# Designing a nanobody against a Polaribacter MerR family transcriptional regulator

Target sequence: MEYNIIASPLANSTYLQNIDYLEMHWSEKEVINFITKVSDIIIILKLSPETFKKWEKDKTIHKVEVLKQITLYYQIATKDVELLLFFNNLQDPNKLNEFLQ

Starting nanobody, numbered sequentially along the chain: QVQLQESGGGLVQAGGSLRLSCAAAGRTYRVAIMGWFRQAPGKEREFVGTMNLIRGDTYYADSVKGRFIISRDNAKNTVYLQMNSLKPEDTAVYYCAAGHELALYNEESYYWGQGTQVTVSS

Co-folded model of the target and the binder:
């Protein structure tokens, strides 16, 4: 069974915001690395979305480190995987709870 | 910013072949997906095919499978659409599109070219 990927508006905007962050503060190489790792993770999510660990604060949400600076949060439904947020780990961790409530 | 320019459109006889090109410029390292859409007069824009630039995977609409091939030039930011066994119903303006991987799930995130006309006569 292959799951459909759904990207929330927040996932889409934070994906782009993190690309902007990496471009400004790191390098084109880090942008390419981020994009490549997300692509690899999406392949895994389509086939085996339960591979990555659950978030401690809400066990219905899974998380996966894309880069040391950036974590992807997502949820699994019957036939869908919903990408929720690409969180920049250098932000205030309390903002994560605000975004995912 | 990514800018796209299509070329290679024209008039061709049914059964013939045509190759479209799409050159990308700007911050192309931000782009993970490139592909092709088309719009016939009075119809909505329809998907033709895409290539994942990271993995090389291609995906095609059923109406063009086996006839159309997407390829790229590794040395340049250019993708091609080889169109074989063309039919009059392939007549349309063909648009190149580029985006990030999540753009597959939100078409409003694509960068678009200006389009190139393909006309297939019977």
């Amino acid at each position: 069974m292959e799951y459909n990927i759904i990207a929330s508006p927040l996932a889409n905007s934070t994906y782009l915001q993190n690309i902007d962050y990496l471009e400004m503060h790191w390098s084109e190489k880090e942008v390419i690395n981020f994009i490549t790792k997300v692509s690899d993770i999406i392949i895994i999510l389509k086939l085996s979305p339960e591979t990555f660990k659950k978030w401690e604060k809400d066990k219905t949400i899974h998380k996966v480190e894309v880069l040391k600076q950036i974590t992807l949060y997502y949820q699994i439904a019957t036939k869908d995987v919903e990408l929720l947020l690409f969180f920049n780990n250098l932000q205030d961790p309390n903002k994560l709870n605000e975004f995912l409530q | 910013q990514v800018q796209l320019q299509e070329s290679g459109g024209g008039l061709v006889q049914a059964g013939g072949s045509l190759r479209l090109s799409c050159a990308a410029a700007g911050r192309t390292y931000r782009v993970a997906i490139m592909g092709w859409f088309r719009q016939a007069p009075g119809k909505e824009r329809e998907f033709v095919g895409t290539m994942n630039l990271i993995r090389g995977d291609t995906y095609y609409a059923d109406s063009v499978k086996g006839r159309f091939i997407i390829s790229r030039d590794n040395a340049k930011n250019t993708v091609y659409l080889q169109m074989n066994s063309l039919k009059p119903e392939d007549t349309a303006v063909y648009y190149c599109a580029a985006g990030h991987e999540l753009a597959l799930y939100n078409e409003e995130s694509y960068y678009w070219g200006q389009g190139t006309q393909v006309t297939v006569s019977s």

All structures and binding effects described here are computed, and none has been measured.

## Round 1: Ile54Trp

Q: True or false: Ile54Trp, in the binder's CDR2, strengthens binding.

A: False; predicted binding gets weaker. Ile54 rests against the target's helical residues Ile35 and Thr36. Tryptophan keeps Ile35 and reaches Ile32 but loses Thr36, suggesting that its broad ring fits this surface less well than a compact, branched side chain. The starting nanobody remains the working design.

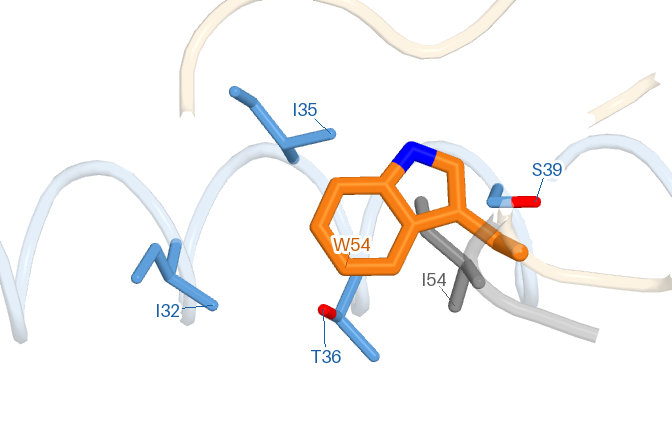
Ile54Trp near target Ile32, Ile35, Thr36 and Ser39, with the old side chain gray, the new one orange and target residues blue. Here and below, any dashes link polar atoms that lie close in one sampled model; the text goes by what most predictions agree on, which may be fewer bonds.

## Round 2: Tyr29Gly

Q: Is Tyr29Gly, in CDR1, a gain or a loss for binding?

A: A predicted loss. Tyr29 hydrogen-bonds to the target's Glu23 and lies against Glu23, Glu28, Val31 and Ile32. Glycine merely grazes Val31 and Ile35. The binder's Arg27 also stops packing against Glu23, as does its Glu101 against target Ile42. Removing the ring probably leaves this helical surface poorly covered, and tyrosine stays.

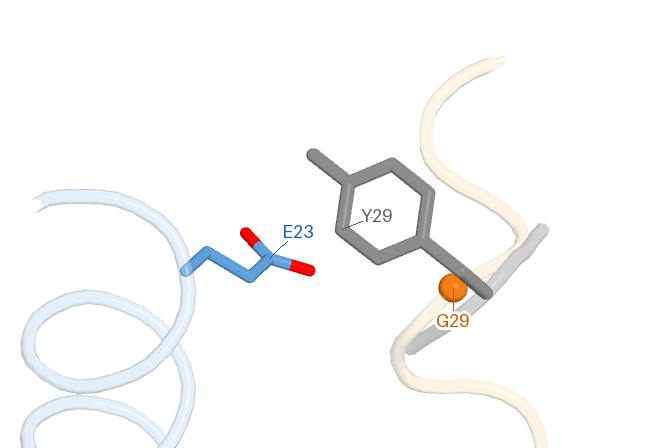
Tyr29Gly near target Glu23, with the old binder laid onto the new pose.

## Round 3: Leu102Phe

Q: Is Leu102Phe, in CDR3, bad news for binding?

A: No, it is predicted to be good news. Leu102 touches the target's Ala7, Tyr15 and Leu83. Phenylalanine keeps these and adds Ile42 and Phe86. The larger ring seems to fill this hydrophobic pocket between helices and strands more completely. Phe102 joins the working design.

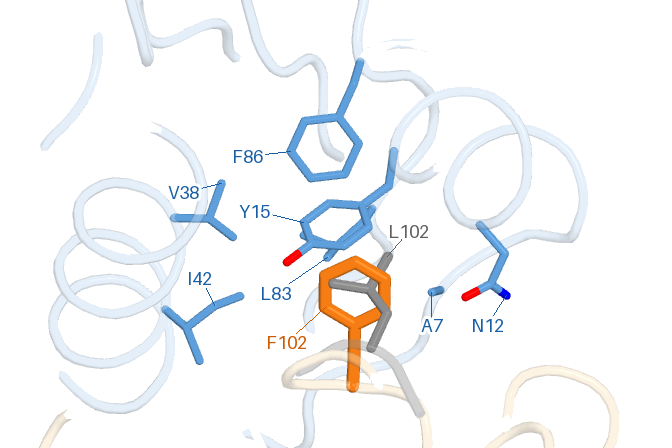
Leu102Phe among target Ala7, Tyr15, Ile42, Leu83 and Phe86.

## Round 4: Arg30Ala

Q: Does Arg30Ala, in CDR1, hurt binding?

A: Yes, predicted binding suffers badly. Arg30 lies along the target's Ile19 and forms salt bridges with Asp20 and Glu23. Alanine only brushes Ile19, Val31 and Ile35. The binder's Arg27 picks up a salt bridge to Asp20, but this apparently cannot replace a long, positive side chain at position 30. Arginine stays.

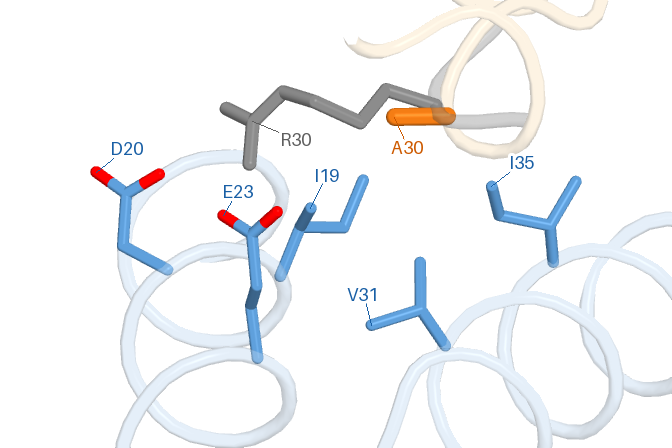
Arg30Ala near target Ile19, Asp20, Glu23, Val31 and Ile35.

## Round 5: Arg30Ser

Q: Which binds more tightly, the Arg30Ser variant or the working design?

A: The working design, by a wide predicted margin. Like alanine, serine gives up the salt bridges and makes only glancing contact with the target's Ile19, Val31 and Ile35, while binder Arg27 again pairs with Asp20. A short, neutral hydroxyl seems no substitute for arginine's reach and charge.

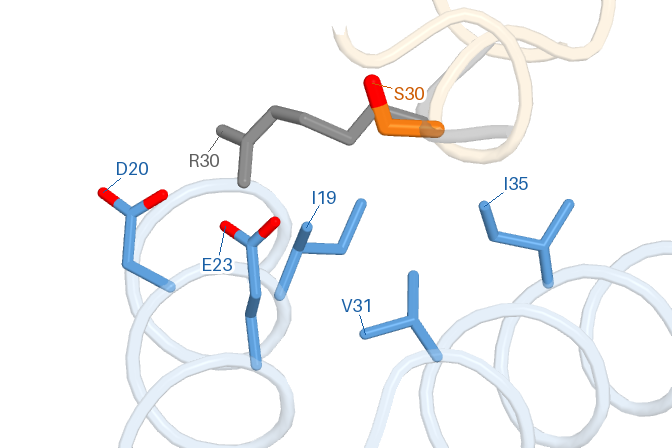
Arg30Ser near target Ile19, Asp20, Glu23, Val31 and Ile35.

## Round 6: His100Asp

Q: Is the His100Asp variant, altered in CDR3, a weaker or stronger partner?

A: Much weaker, according to the prediction. His100 sits against the target's Tyr15 and Leu16, whereas aspartate keeps only Tyr15. That modest change hardly explains so large a drop. One plausible cause is the cost of shielding a negative charge from water beside these largely nonpolar residues. Histidine stays.

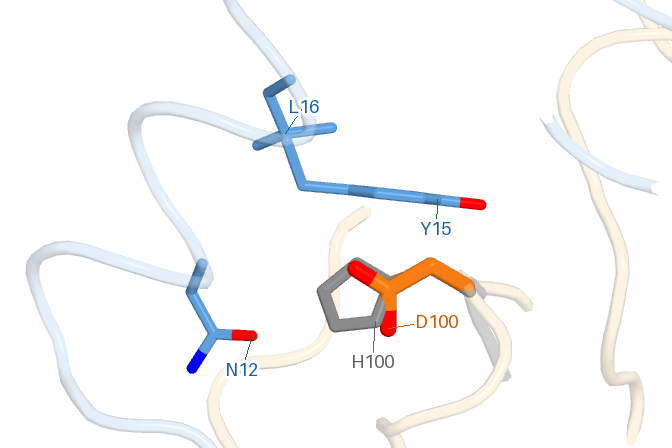
His100Asp near target Asn12, Tyr15 and Leu16.

## Round 7: Tyr29Arg

Q: True or false: Tyr29Arg strengthens binding.

A: False; predicted binding gets far weaker. Arginine might seem a natural partner for the target's Glu23 and Glu28, but the variant has no reliable pose, so its contacts cannot be read. Perhaps a flexible, charged chain is a poor replacement for the ring over Val31 and Ile32. The substitution is dropped.

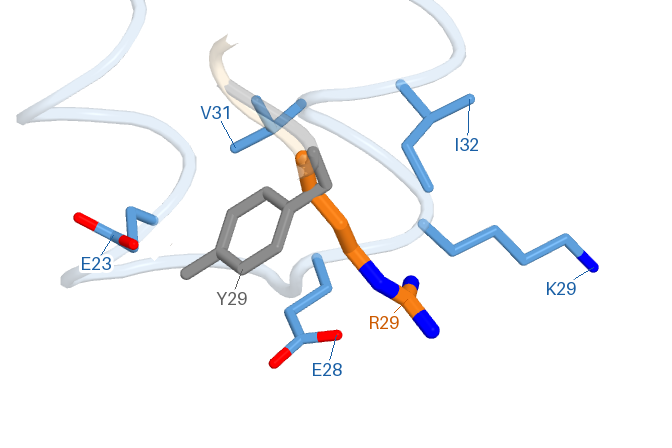
Tyr29Arg laid onto the earlier design's pose, near target Glu23, Glu28, Val31 and Ile32.

## Round 8: Arg30His

Q: Is Arg30His a gain or a loss for binding?

A: A large predicted loss. The complex is too uncertain to assign new contacts. Histidine is shorter than arginine and mostly uncharged at neutral pH, so, like alanine and serine, it probably cannot sustain the salt bridges to the target's Asp20 and Glu23. Arg30 is kept.

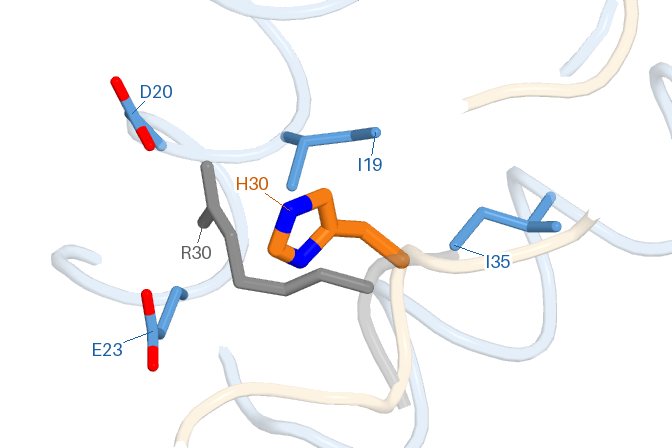
Arg30His near target Ile19, Asp20, Glu23 and Ile35.

## Round 9: Tyr105Phe

Q: Is Tyr105Phe, in CDR3, bad news for binding?

A: No, the prediction is neither good nor bad. Tyr105 touches the target's strand residues Ile5 and Ala7 in the starting complex, but has no consistent contact in the working design. Phenylalanine just skims Ile5. The hydroxyl appears to contribute little, and the working design is unchanged.

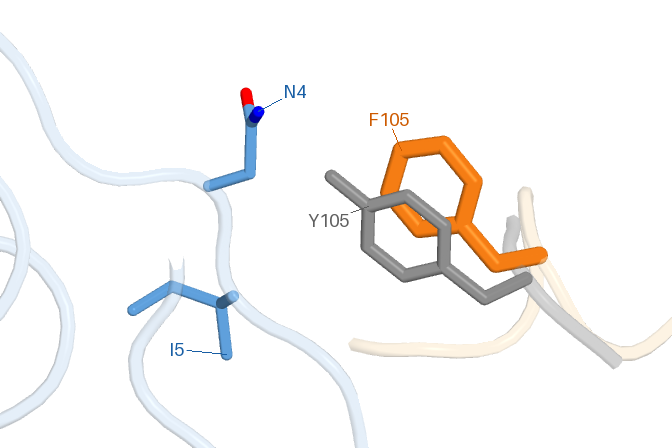
Tyr105Phe near target Asn4 and Ile5.

## Round 10: Arg27Gln

Q: Does Arg27Gln, in CDR1, hurt binding?

A: No, it is predicted to be essentially neutral. Arg27 packs against the target's Glu23 and forms a salt bridge with it; glutamine offers a hydrogen bond instead. Elsewhere, binder Glu101 loses its hydrogen bond to target Ser39. A neutral polar partner for Glu23 seems adequate here, but with no gain, arginine stays.

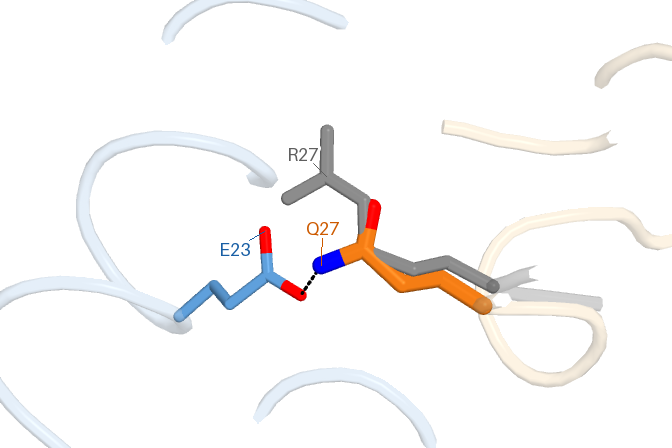
Arg27Gln beside target Glu23.

## Round 11: Arg27Tyr

Q: Which binds more tightly, the Arg27Tyr variant or the working design?

A: The working design is predicted to. Tyrosine still leans on the target's Glu23, but with neither a salt bridge nor a hydrogen bond, and binder Ile54 loses contact with target Thr36. Together with the glutamine result, this suggests that position 27 needs a polar interaction with Glu23.

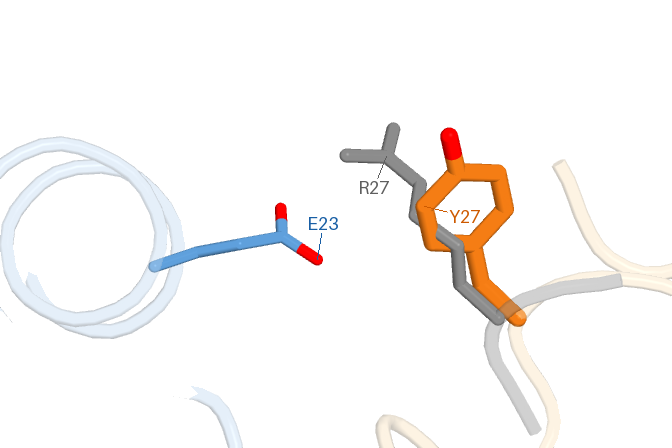
Arg27Tyr beside target Glu23.

## Round 12: Leu104Gly

Q: Is the Leu104Gly variant, altered in CDR3, a weaker or stronger partner?

A: Stronger, the prediction indicates. Neither leucine nor glycine keeps in touch with the target, and binder His100 even loses its contact with target Leu16, so the contacts do not explain the gain. Glycine may let the loop settle more comfortably. Gly104 joins Phe102 in the working design.

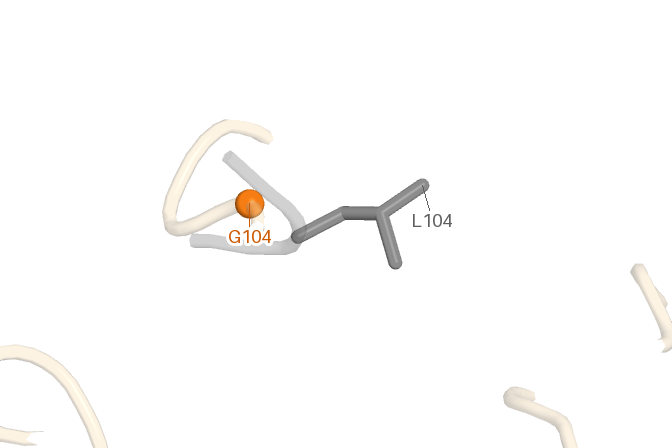
Leu104Gly, with no target residue close enough to be drawn.

## Round 13: His100Gln

Q: True or false: His100Gln strengthens binding.

A: False; predicted binding is essentially unchanged. In the current working design, His100 hydrogen-bonds to the target's Asn12 and rests on Tyr15. Glutamine retains only Tyr15, while binder Phe102 gains contact with Asn12. Since glutamine is tolerated and aspartate is not, charge or length probably matters more than the ring. Histidine stays.

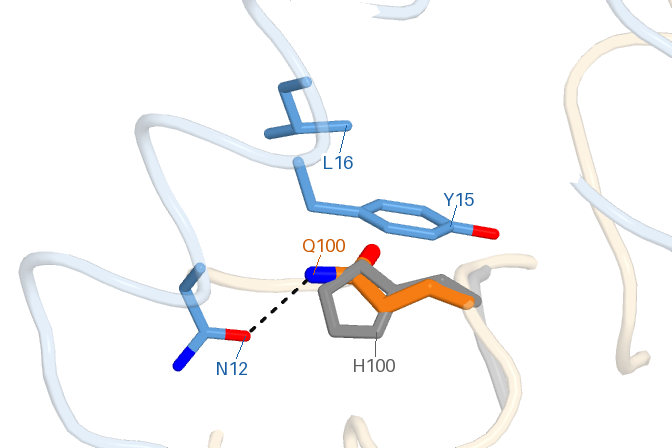
His100Gln near target Asn12, Tyr15 and Leu16.

## Round 14: Tyr105Gly

Q: Is Tyr105Gly a gain or a loss for binding?

A: Neither; the prediction is a wash. Position 105 has no lasting target contact before or after. Even removing the entire ring makes little difference, which suggests that this side chain lies outside the functional interface. The working design keeps tyrosine.

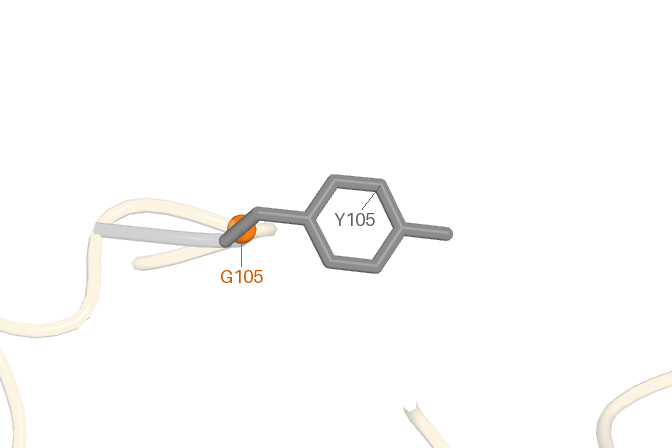
Tyr105Gly, with no target residue close enough to be drawn.

## Round 15: Tyr29Phe

Q: Is Tyr29Phe bad news for binding?

A: Yes, it is predicted to be bad news. Phenylalanine preserves the packing against the target's Glu23, Glu28, Val31 and Ile32, but has no hydroxyl to hydrogen-bond with Glu23. That bond probably adds something the ring alone cannot supply. Tyrosine stays.

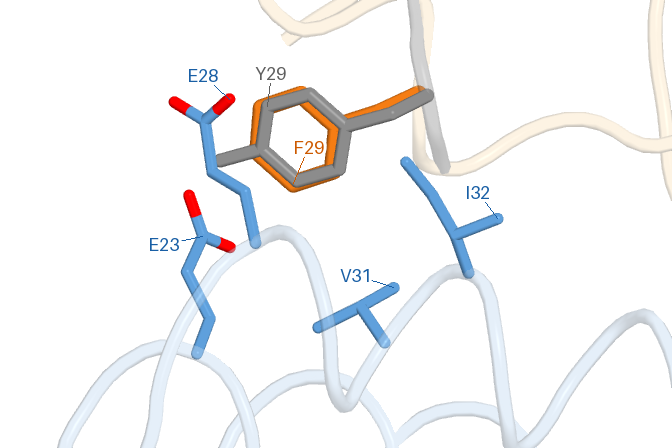
Tyr29Phe near target Glu23, Glu28, Val31 and Ile32.

## Round 16: Tyr29His

Q: Does Tyr29His hurt binding?

A: Yes, predicted binding suffers. Histidine keeps both the hydrogen bond to the target's Glu23 and the same packing partners, so the contacts alone do not account for the loss. Its smaller, more polar ring may cover Val31 and Ile32 less effectively. It is not adopted.

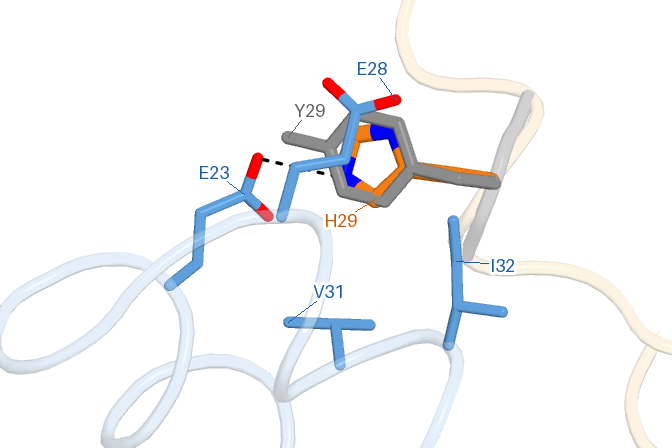
Tyr29His near target Glu23, Glu28, Val31 and Ile32.

## Round 17: Tyr29Gln

Q: Which binds more tightly, the Tyr29Gln variant or the working design?

A: The working design, by far, in the prediction. Glutamine could in principle hydrogen-bond to the target's Glu23, but no dependable binding arrangement emerges. Both glutamine and arginine fare worse than glycine, hinting that a flexible polar chain here is more disruptive than an empty space. Tyr29 is kept.

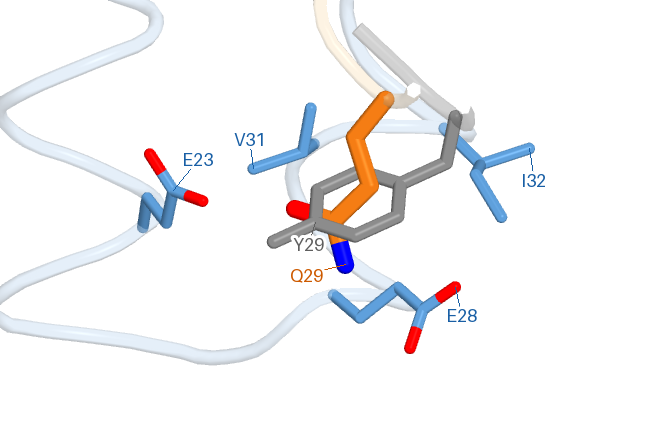
Tyr29Gln near target Glu23, Glu28, Val31 and Ile32.

## Round 18: Asn52Val

Q: Is the Asn52Val variant, altered in CDR2, a weaker or stronger partner?

A: Stronger, as predicted for this complex. Asparagine and valine both only graze the target's Ser39, and binder Ile54 loses its contact with target Ile35, so the contacts offer no clear explanation. Valine may support the loop's shape, or be easier to bury than an amide. Val52 joins the working design.

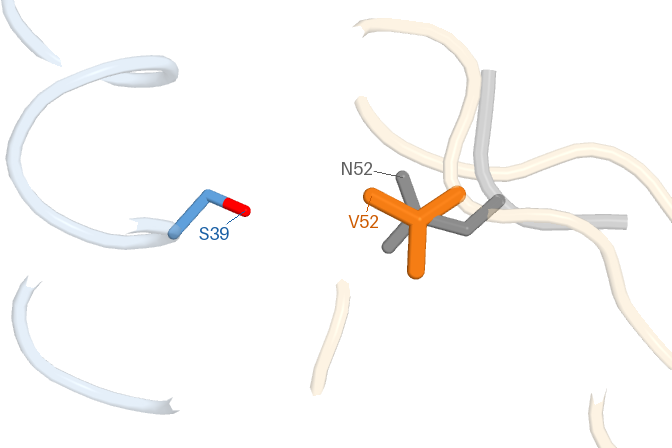
Asn52Val near target Ser39.

## The resulting design

The best design combines Leu102Phe, Leu104Gly and Asn52Val. It is predicted to bind far better than the starting nanobody, and its interface is modelled with confidence.

Final sequence: QVQLQESGGGLVQAGGSLRLSCAAAGRTYRVAIMGWFRQAPGKEREFVGTMVLIRGDTYYADSVKGRFIISRDNAKNTVYLQMNSLKPEDTAVYYCAAGHEFAGYNEESYYWGQGTQVTVSS

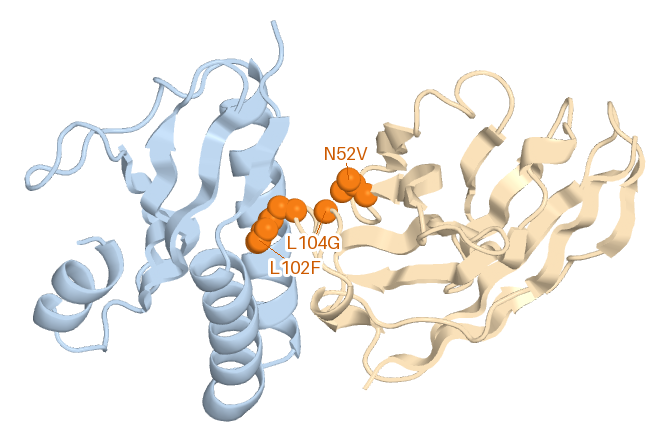
The final complex, with the target pale blue, the binder pale orange and side chains that differ from the start as orange spheres.

## What this target wants from a binder

In CDR1, the predictions favor arginine at binder position 30, spanning the target's Ile19 to pair with Asp20 and Glu23. They favor tyrosine at 29, which both covers Val31 and Ile32 and hydrogen-bonds to Glu23. Position 27 does best with a polar partner for Glu23, either arginine or glutamine.

In CDR3, they favor phenylalanine at 102, filling the pocket formed by the target's Ala7, Tyr15, Ile42, Leu83 and Phe86, and histidine or glutamine at 100, against Tyr15. Glycine at 104 helps, apparently indirectly, while 105 is tolerant.

In CDR2, they favor valine at 52 and a compact isoleucine at 54, beside the target's Thr36 and Ser39. The final model also has binder Arg55 and Glu101 hydrogen-bonding to target Ser39, and binder Tyr59 to target Lys46, though no substitution tests their importance.

The predictions argue against short or uncharged side chains at 30, any of the tested replacements at 29 (especially arginine and glutamine), aspartate at 100, tyrosine at 27 and tryptophan at 54.